The target was an HTH LysR-type domain-containing protein from Bacilli, and the sequence used may represent just one domain of it. The binder was a nanobody of 114 residues.

Target sequence: MSLSKLEYFVSVAELSSFTQAAKRHYISQTAISQQIASLEKELSIKLFDRTVNPIKLTEAGAVFYKDVQAMLSQYQNAIKKRSISIKIKIAS

Starting nanobody: QVQLVESGGGLVQAGGSLRLSCAASGSISYILSTGWYRQAPGKQRELVAAIMLFSGTNYADSVKGRFTLSRDNAKNTVYLQMNSLKPEDTAVYYCNVLRGKEYWGQGTQVTVSS

Predicted starting complex, target first:
């Protein structure tokens, strides 16, 4: 499991489009589709319903998406805390 | 909700430079992508440059080496430094943020005269 795979997953979910996510990441639609399929295999879960247009998350995909969103928020909070801590230390 | 404040557009002669900025504010616990798109008259909106959370910065081939995207993480602000501007860079430039959904700025006009 890589951070890039999670980033691709969140991009596809939020754009409801493999094509738009691929353009955003400057990779082919085939490449992003393969990365999502690899993630689904690692999790043994289907994350997207590809039978509808626009594509949408499955029930399991929606649960995983919320968990990934929470993880990304904590990651960015950790970076912000480190930056604030450095600034306070320098100013004192 | 995310609020976007754009600045830096204008009229410039070919070979000149402009710096666009886009500040994101509001309830922003994470931002997956911040970047710039542009749309010339009669053309489709196209990606110019985007910073992704983990996978770095992507540039359109037409702007590589001339445009530089940078981010101030503490201020959630993105800057697009546009050097060696050409008439074909003339377009409305839009800030775009991806966080739960897409957010778009109002756009700022960049006009490059020959």

The site on the target was almost entirely helical. It took in a stretch from Leu3 to Leu15 that included the acidic Glu7 and Glu14, a patch around Arg24, His25 and the loop residue Tyr26, and a surface bearing Tyr65, Gln69, Leu72, Ser73, Tyr75 and Gln76. Numbering is sequential along each chain and follows no antibody scheme.

Every structure and binding verdict here came from computation, and none from experiment. Each variant was made from, and compared with, the best design up to that point, called the parent sequence.

## Tyr30 to Val

The Tyr30 to Val replacement in CDR1 looked like a step backward in predicted binding and was dropped. The tyrosine had hydrogen-bonded to the target's Glu14 and Gln69 and packed against Gln69, Leu72 and Gln76. Valine kept only the Gln76 contact, probably because it had neither the reach of the ring nor a hydroxyl for the polar partners.

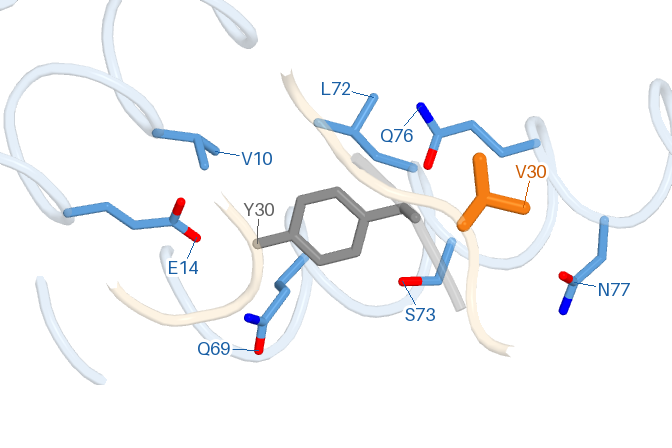
Tyr30 to Val, with the old side chain in gray, the new one in orange and target residues, including Glu14, Gln69, Leu72 and Gln76, in blue. Throughout, dashed lines are the polar contacts of just the one model drawn; the description keeps to bonds found in a majority of the models.

## Arg99 to Ser

The Arg99 to Ser variant, altered in CDR3, was expected to bind far more tightly than the parent sequence and took its place. The contacts did not explain the gain: both residues only grazed the target's Glu14, and the binder's Tyr30 lost its packing against Gln76. Shedding a long, charged side chain that formed no steady salt bridge may have helped the loop settle.

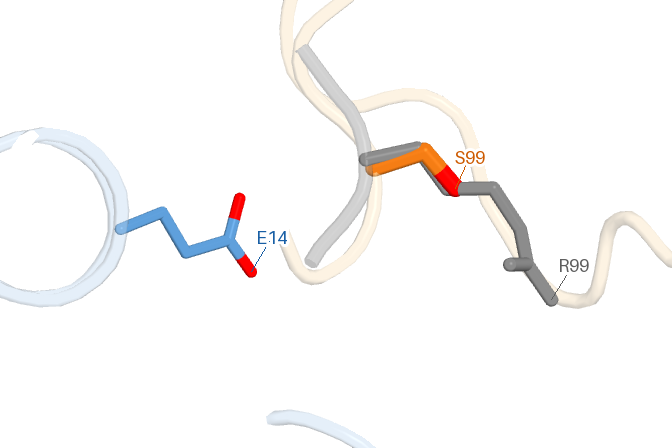
Arg99 to Ser, beside the target's Glu14.

## Glu102 to Gln

Set against the parent sequence, Glu102 to Gln in CDR3 was predicted to bind better, and it was carried forward. Glutamine still packed on the target's Leu15 but gave up the salt bridge to Arg24, and the binder's Tyr37, Met52 and Asn58 also lost contacts with that arginine. In exchange, new hydrogen bonds joined the binder's Tyr30, Asn96 and Ser99 to the target's Tyr65, Arg24 and Glu14, respectively. A neutral amide may have suited a position not far from acidic Glu14.

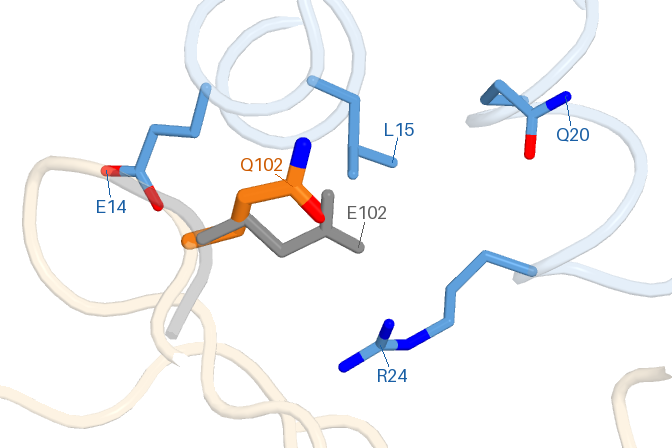
Glu102 to Gln, with the target's Glu14, Leu15, Gln20 and Arg24.

## Phe54 to Trp

With Phe54 to Trp in CDR2, the modelled grip on the target neither tightened nor loosened, so the parent sequence stood. Both rings packed against the target's Leu3, Glu7, Leu72 and Tyr75, with a backbone hydrogen bond to Glu7. Tryptophan added a hydrogen bond to Tyr75, but this largely hydrophobic patch seemed already well served by phenylalanine.

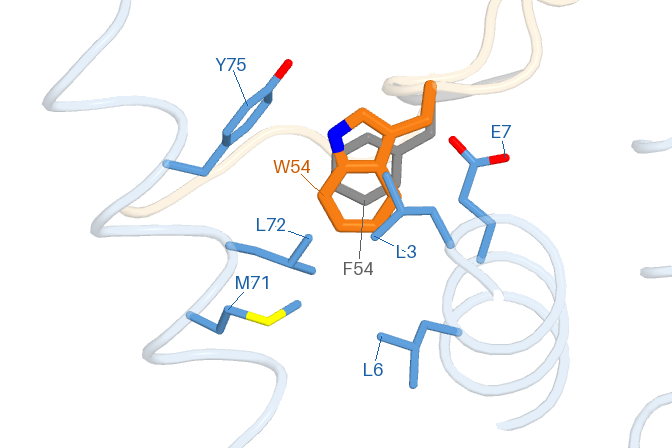
Phe54 to Trp, among the target's Leu3, Glu7, Leu72 and Tyr75.

## Ser29 to Ala

Following Ser29 to Ala in CDR1, the complex showed essentially unchanged predicted binding, and serine was kept. Either residue made a backbone hydrogen bond with the target's Ser73, which suggested that the binder's hydroxyl was dispensable here.

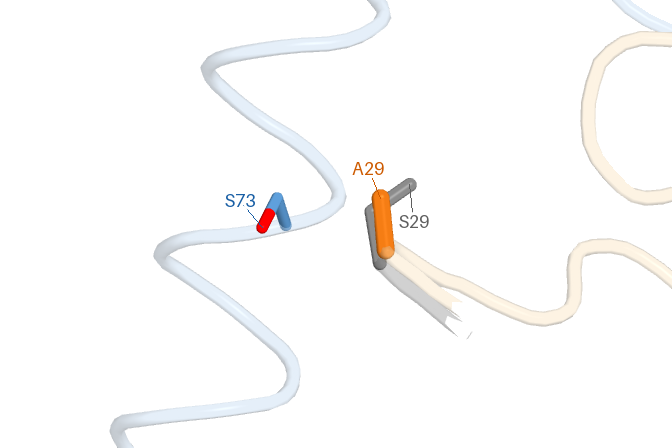
Ser29 to Ala, next to the target's Ser73.

## Ser33 to Arg

After Ser33 to Arg in CDR1, the computed affinity was far lower, and the variant was discarded. Serine had hydrogen-bonded to the target's Arg24. The new arginine packed against that residue and bonded to its backbone, but brought positive charge close to positive charge. The binder's Leu47, Asn96 and Leu98 all lost contacts with Arg24, so repulsion and crowding probably outweighed the gains elsewhere.

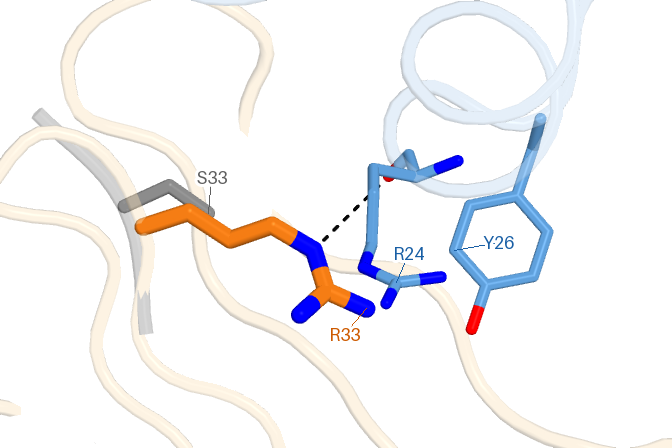
Ser33 to Arg, with the target's Arg24 and Tyr26.

## Ser33 to Glu

The opposite charge, Ser33 to Glu, also looked like a step backward in the predictions, though a smaller one, and was not kept. Glutamate formed a salt bridge with the target's Arg24 and hydrogen bonds with Ser11 and His25. It also lay close to the target's negative Glu7, and the binder's Ser99 lost its backbone bond to Glu14. With both charges nearby on the target, this position appeared to suit a small, neutral residue.

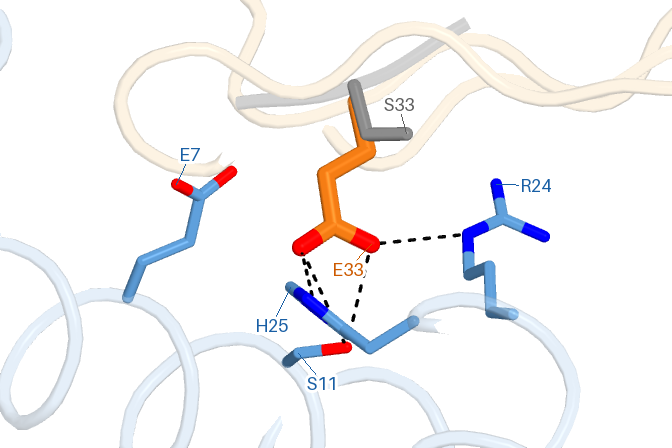
Ser33 to Glu, among the target's Glu7, Ser11, Arg24 and His25.

## Ser55 to Ile

The Ser55 to Ile variant in CDR2 was expected to bind less tightly than the parent sequence and was set aside. Serine had engaged the target's Glu7 through both its backbone and its hydroxyl. Isoleucine kept the backbone bond and packed against Ser4, Glu7 and Tyr8, but that packing apparently did not repay taking a hydrogen-bond donor away from a carboxylate.

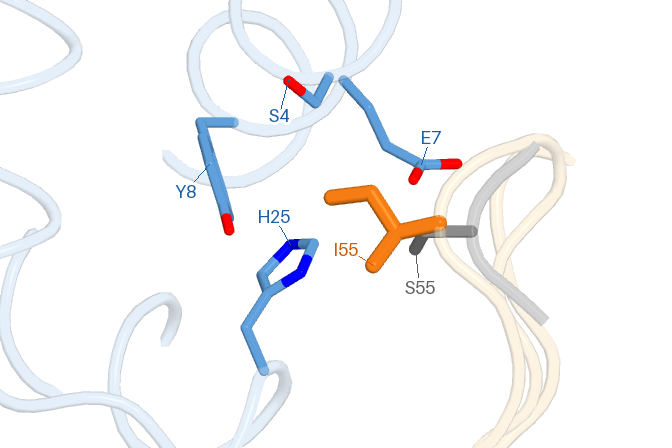
Ser55 to Ile, with the target's Ser4, Glu7, Tyr8 and His25.

## Ser99 to Thr

Compared with the parent sequence, Ser99 to Thr was predicted to be equivalent, and serine stayed. The backbone hydrogen bond to the target's Glu14 survived, and the binder's Tyr30 regained its packing on Gln76. This CDR3 position seemed to work through its main chain, with room for either small polar side chain.

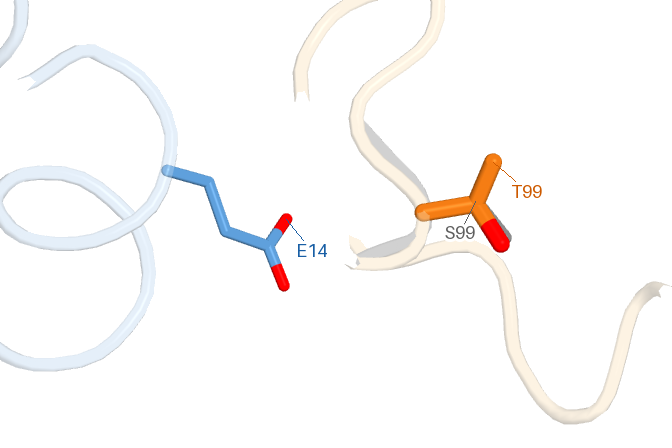
Ser99 to Thr, beside the target's Glu14.

## Tyr59 to Pro and Gly100 to Leu

With Tyr59 to Pro in CDR2 and Gly100 to Leu in CDR3, the modelled grip loosened sharply, and neither was retained. Position 59 only brushed the target's Tyr26 before and after. Leucine kept glycine's backbone bond to the target's Glu14, lost the one to Tyr65 and packed against Gln69. The binder's Tyr30 lost its hydrogen bond to Gln69, and Ser99 its bond to Glu14. Leucine may have crowded this network, or proline may have distorted the backbone, but their effects could not be separated.

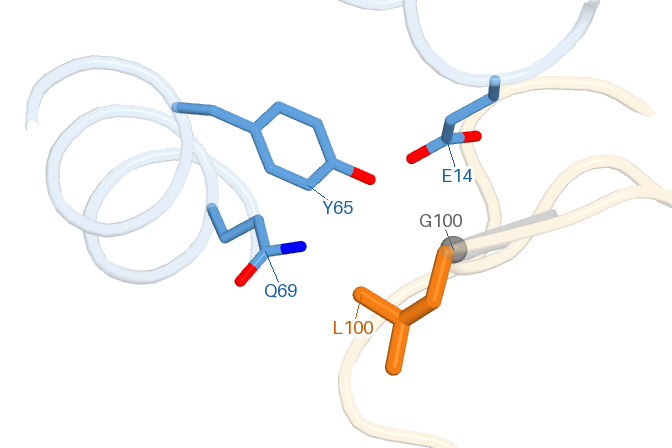
Gly100 to Leu, with the target's Glu14, Tyr65 and Gln69.

## Phe54 to Leu

Following Phe54 to Leu, the complex showed about the same predicted binding, and phenylalanine remained. Leucine no longer reached the target's Leu3, but preserved the packing on Glu7, Leu72 and Tyr75 and the backbone bond to Glu7. The binder's neighboring Leu53 shifted its packing from Gln76 to Leu72. Hydrophobic bulk evidently sufficed without an aromatic ring.

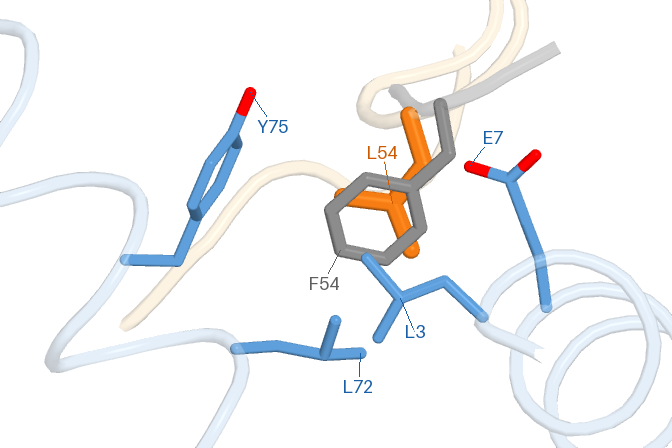
Phe54 to Leu, among the target's Leu3, Glu7, Leu72 and Tyr75.

## Gly35 to Asp

After Gly35 to Asp in CDR1, the computed affinity was about the same, and the parent sequence was unchanged. Glycine had hardly met the target's Arg24, whereas aspartate packed against it and formed a salt bridge. The binder's Tyr37 lost its hydrogen bond to that arginine and Asn96 lost its backbone bond, so the new pairing seemed merely to substitute for existing ones.

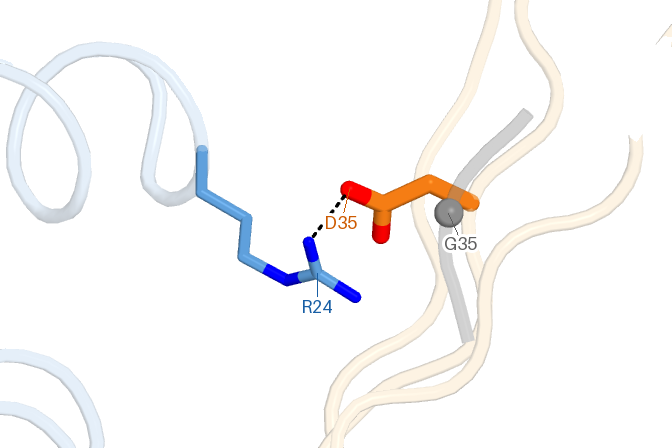
Gly35 to Asp, next to the target's Arg24.

## Leu98 to Pro

Leu98 to Pro in CDR3 looked like a long step backward in predicted binding and was rejected. Leucine had packed against the target's Leu15 and Arg24, while proline reached only Arg24. The binder's Tyr30 also lost its packing on Glu14 and its hydrogen bond to Tyr65. Proline probably both removed useful hydrophobic contact and constrained the loop in a less suitable shape.

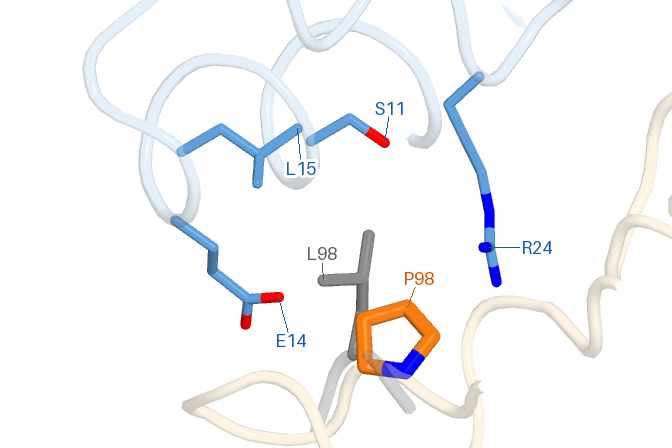
Leu98 to Pro, with the target's Ser11, Glu14, Leu15 and Arg24.

## Met52 to Gln and Thr57 to Ala

The variant combining Met52 to Gln and Thr57 to Ala, both in CDR2, was expected to bind more tightly and became the parent sequence. Glutamine preserved methionine's packing on the target's Glu7 and His25, and added a hydrogen bond to the backbone of Arg24. Position 57 had no lasting target contact either way. The binder also gained backbone bonds from Ser33 to Arg24 and from Val48 to Tyr26, while Leu98 packed on Ser11. An amide plausibly suited these polar surroundings, but neither replacement was tested alone, so the credit belonged to the pair.

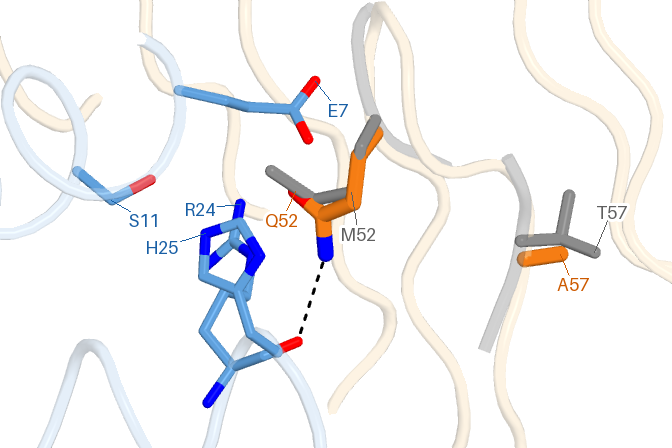
Met52 to Gln and Thr57 to Ala, with the target's Glu7, Ser11, Arg24 and His25.

## Tyr59 to His

Against the new parent sequence, Tyr59 to His in CDR2 was predicted to be equivalent and was not adopted. Either ring made only glancing contact with the target's Tyr26, consistent with a position at the margin of the interface.

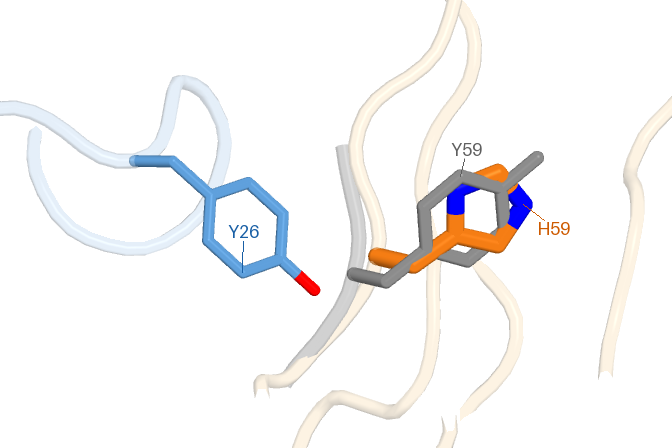
Tyr59 to His, near the target's Tyr26.

## Gly35 to Glu

With Gly35 to Glu, the modelled grip loosened, and glycine stayed. Like aspartate, glutamate packed against the target's Arg24 and formed a salt bridge, at the expense of the hydrogen bond from the binder's Tyr37. This time the binder's Ser33 backbone bond and Leu47 packing to Arg24 went too. The longer acid may have been harder to accommodate, although the two acids were tested on different parent sequences.

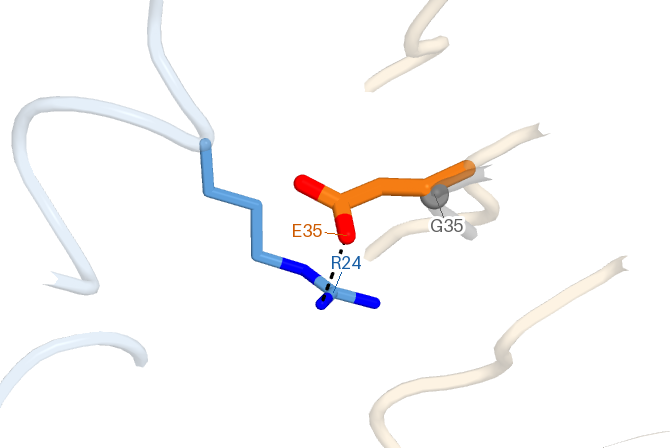
Gly35 to Glu, next to the target's Arg24.

## Leu32 to Tyr

Following Leu32 to Tyr in CDR1, the complex showed severely impaired predicted binding, and leucine was retained. Leucine had nestled against the target's Glu7, Val10 and Ser11, whereas tyrosine touched Val10 and Leu72. The binder's Tyr30 lost its Glu14 packing and Gln69 hydrogen bond, and Gln52 lost its Glu7 packing. The ring was probably too large for leucine's seat and disturbed its neighbors.

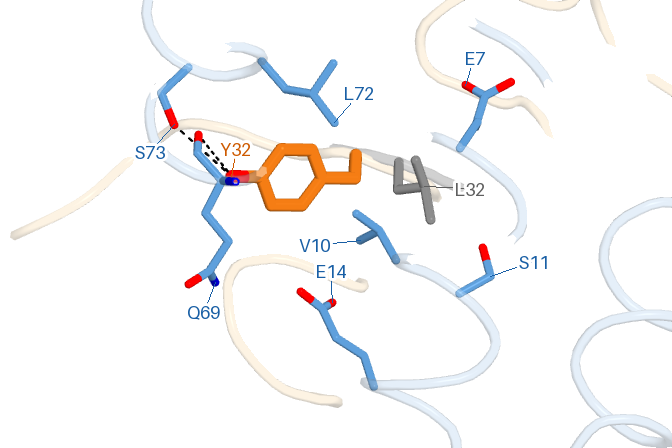
Leu32 to Tyr, with target residues including Glu7, Val10, Ser11 and Leu72.

## Thr34 to Ile

After Thr34 to Ile in CDR1, the computed affinity was lower, and the replacement was dropped. Both residues only skimmed the target's Arg24, and the contacts offered no explanation. An effect on the nanobody's own local structure was one possibility.

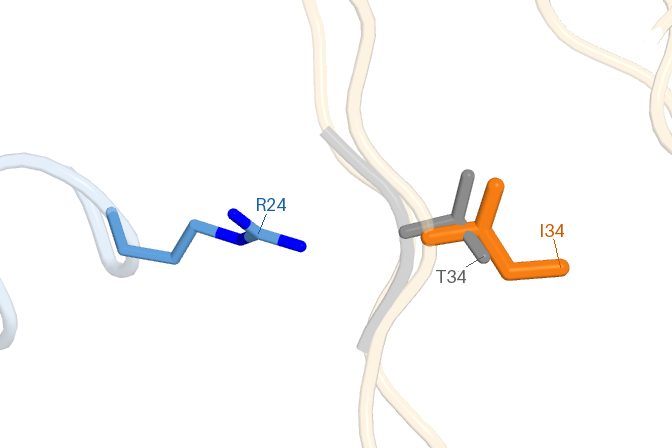
Thr34 to Ile, near the target's Arg24.

## Phe54 to Trp, on a later parent sequence

Phe54 to Trp, now alongside Gln52 and Ala57, again looked like a wash in predicted binding, so phenylalanine stayed. Tryptophan preserved the existing contacts at this position, hydrogen-bonded to the target's Tyr75 and also reached Met71, while the binder's Gln52 lost its packing on Glu7. As before, filling more of this patch brought no apparent benefit.

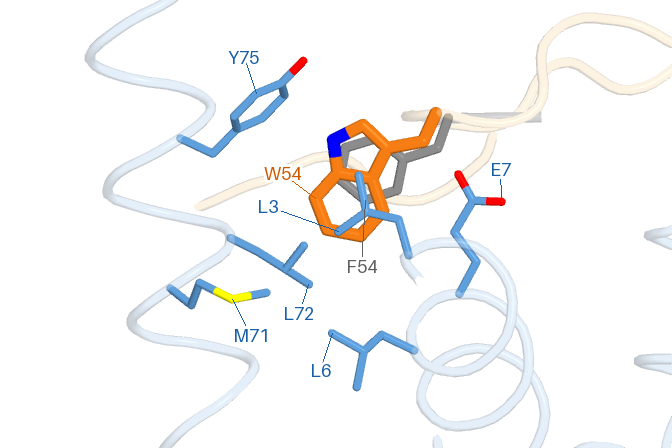
Phe54 to Trp, among the target's Leu3, Glu7, Met71, Leu72 and Tyr75.

## The final design and what the target favors

The best design carried Met52 to Gln, Thr57 to Ala, Arg99 to Ser and Glu102 to Gln. It was predicted to bind far better than the starting nanobody, and its interface was modelled with confidence.

Final nanobody: QVQLVESGGGLVQAGGSLRLSCAASGSISYILSTGWYRQAPGKQRELVAAIQLFSGANYADSVKGRFTLSRDNAKNTVYLQMNSLKPEDTAVYYCNVLSGKQYWGQGTQVTVSS

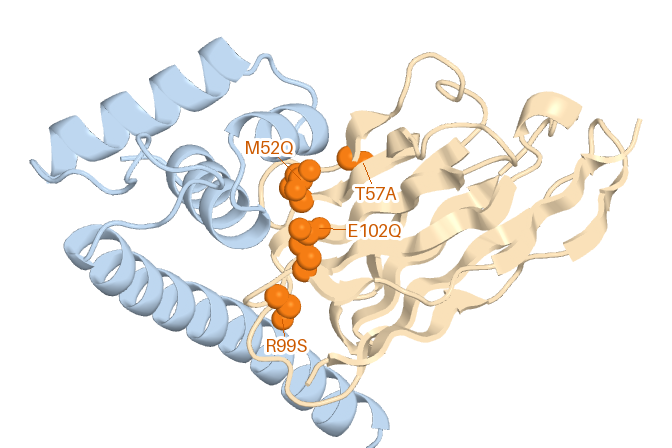
The whole final complex, with the target in pale blue, the binder in pale orange and the side chains that differ from the start as orange spheres.

The predictions favored keeping the binder's anchors: Tyr30 spanning the target's Glu14, Gln69, Leu72 and Gln76, Leu32 against Glu7, Val10 and Ser11, and Leu98 against Leu15 and Arg24. Binder position 54 accepted phenylalanine, leucine or tryptophan on the patch around the target's Leu72 and Tyr75.

Around the target's charges, the predictions favored neutral hydrogen-bonding partners. The binder's Ser55 and the backbone of residues 53 to 55 held Glu7, the backbone of Ser99 and Gly100 met Glu14, and Ser33, Tyr37 and Asn96 surrounded Arg24. Serine or threonine was preferred at binder position 99 and glutamine at 102, while Gln52 was supported only together with Ala57.

The predictions argued against either charge at binder position 33, a short side chain at 30, a large ring at 32, isoleucine at 34 or 55, proline at 98, and Pro59 combined with Leu100. Salt bridges to the target's Arg24 were a poor guide: adding one never improved predicted binding, and the variant that gave one up at position 102 was predicted to bind better.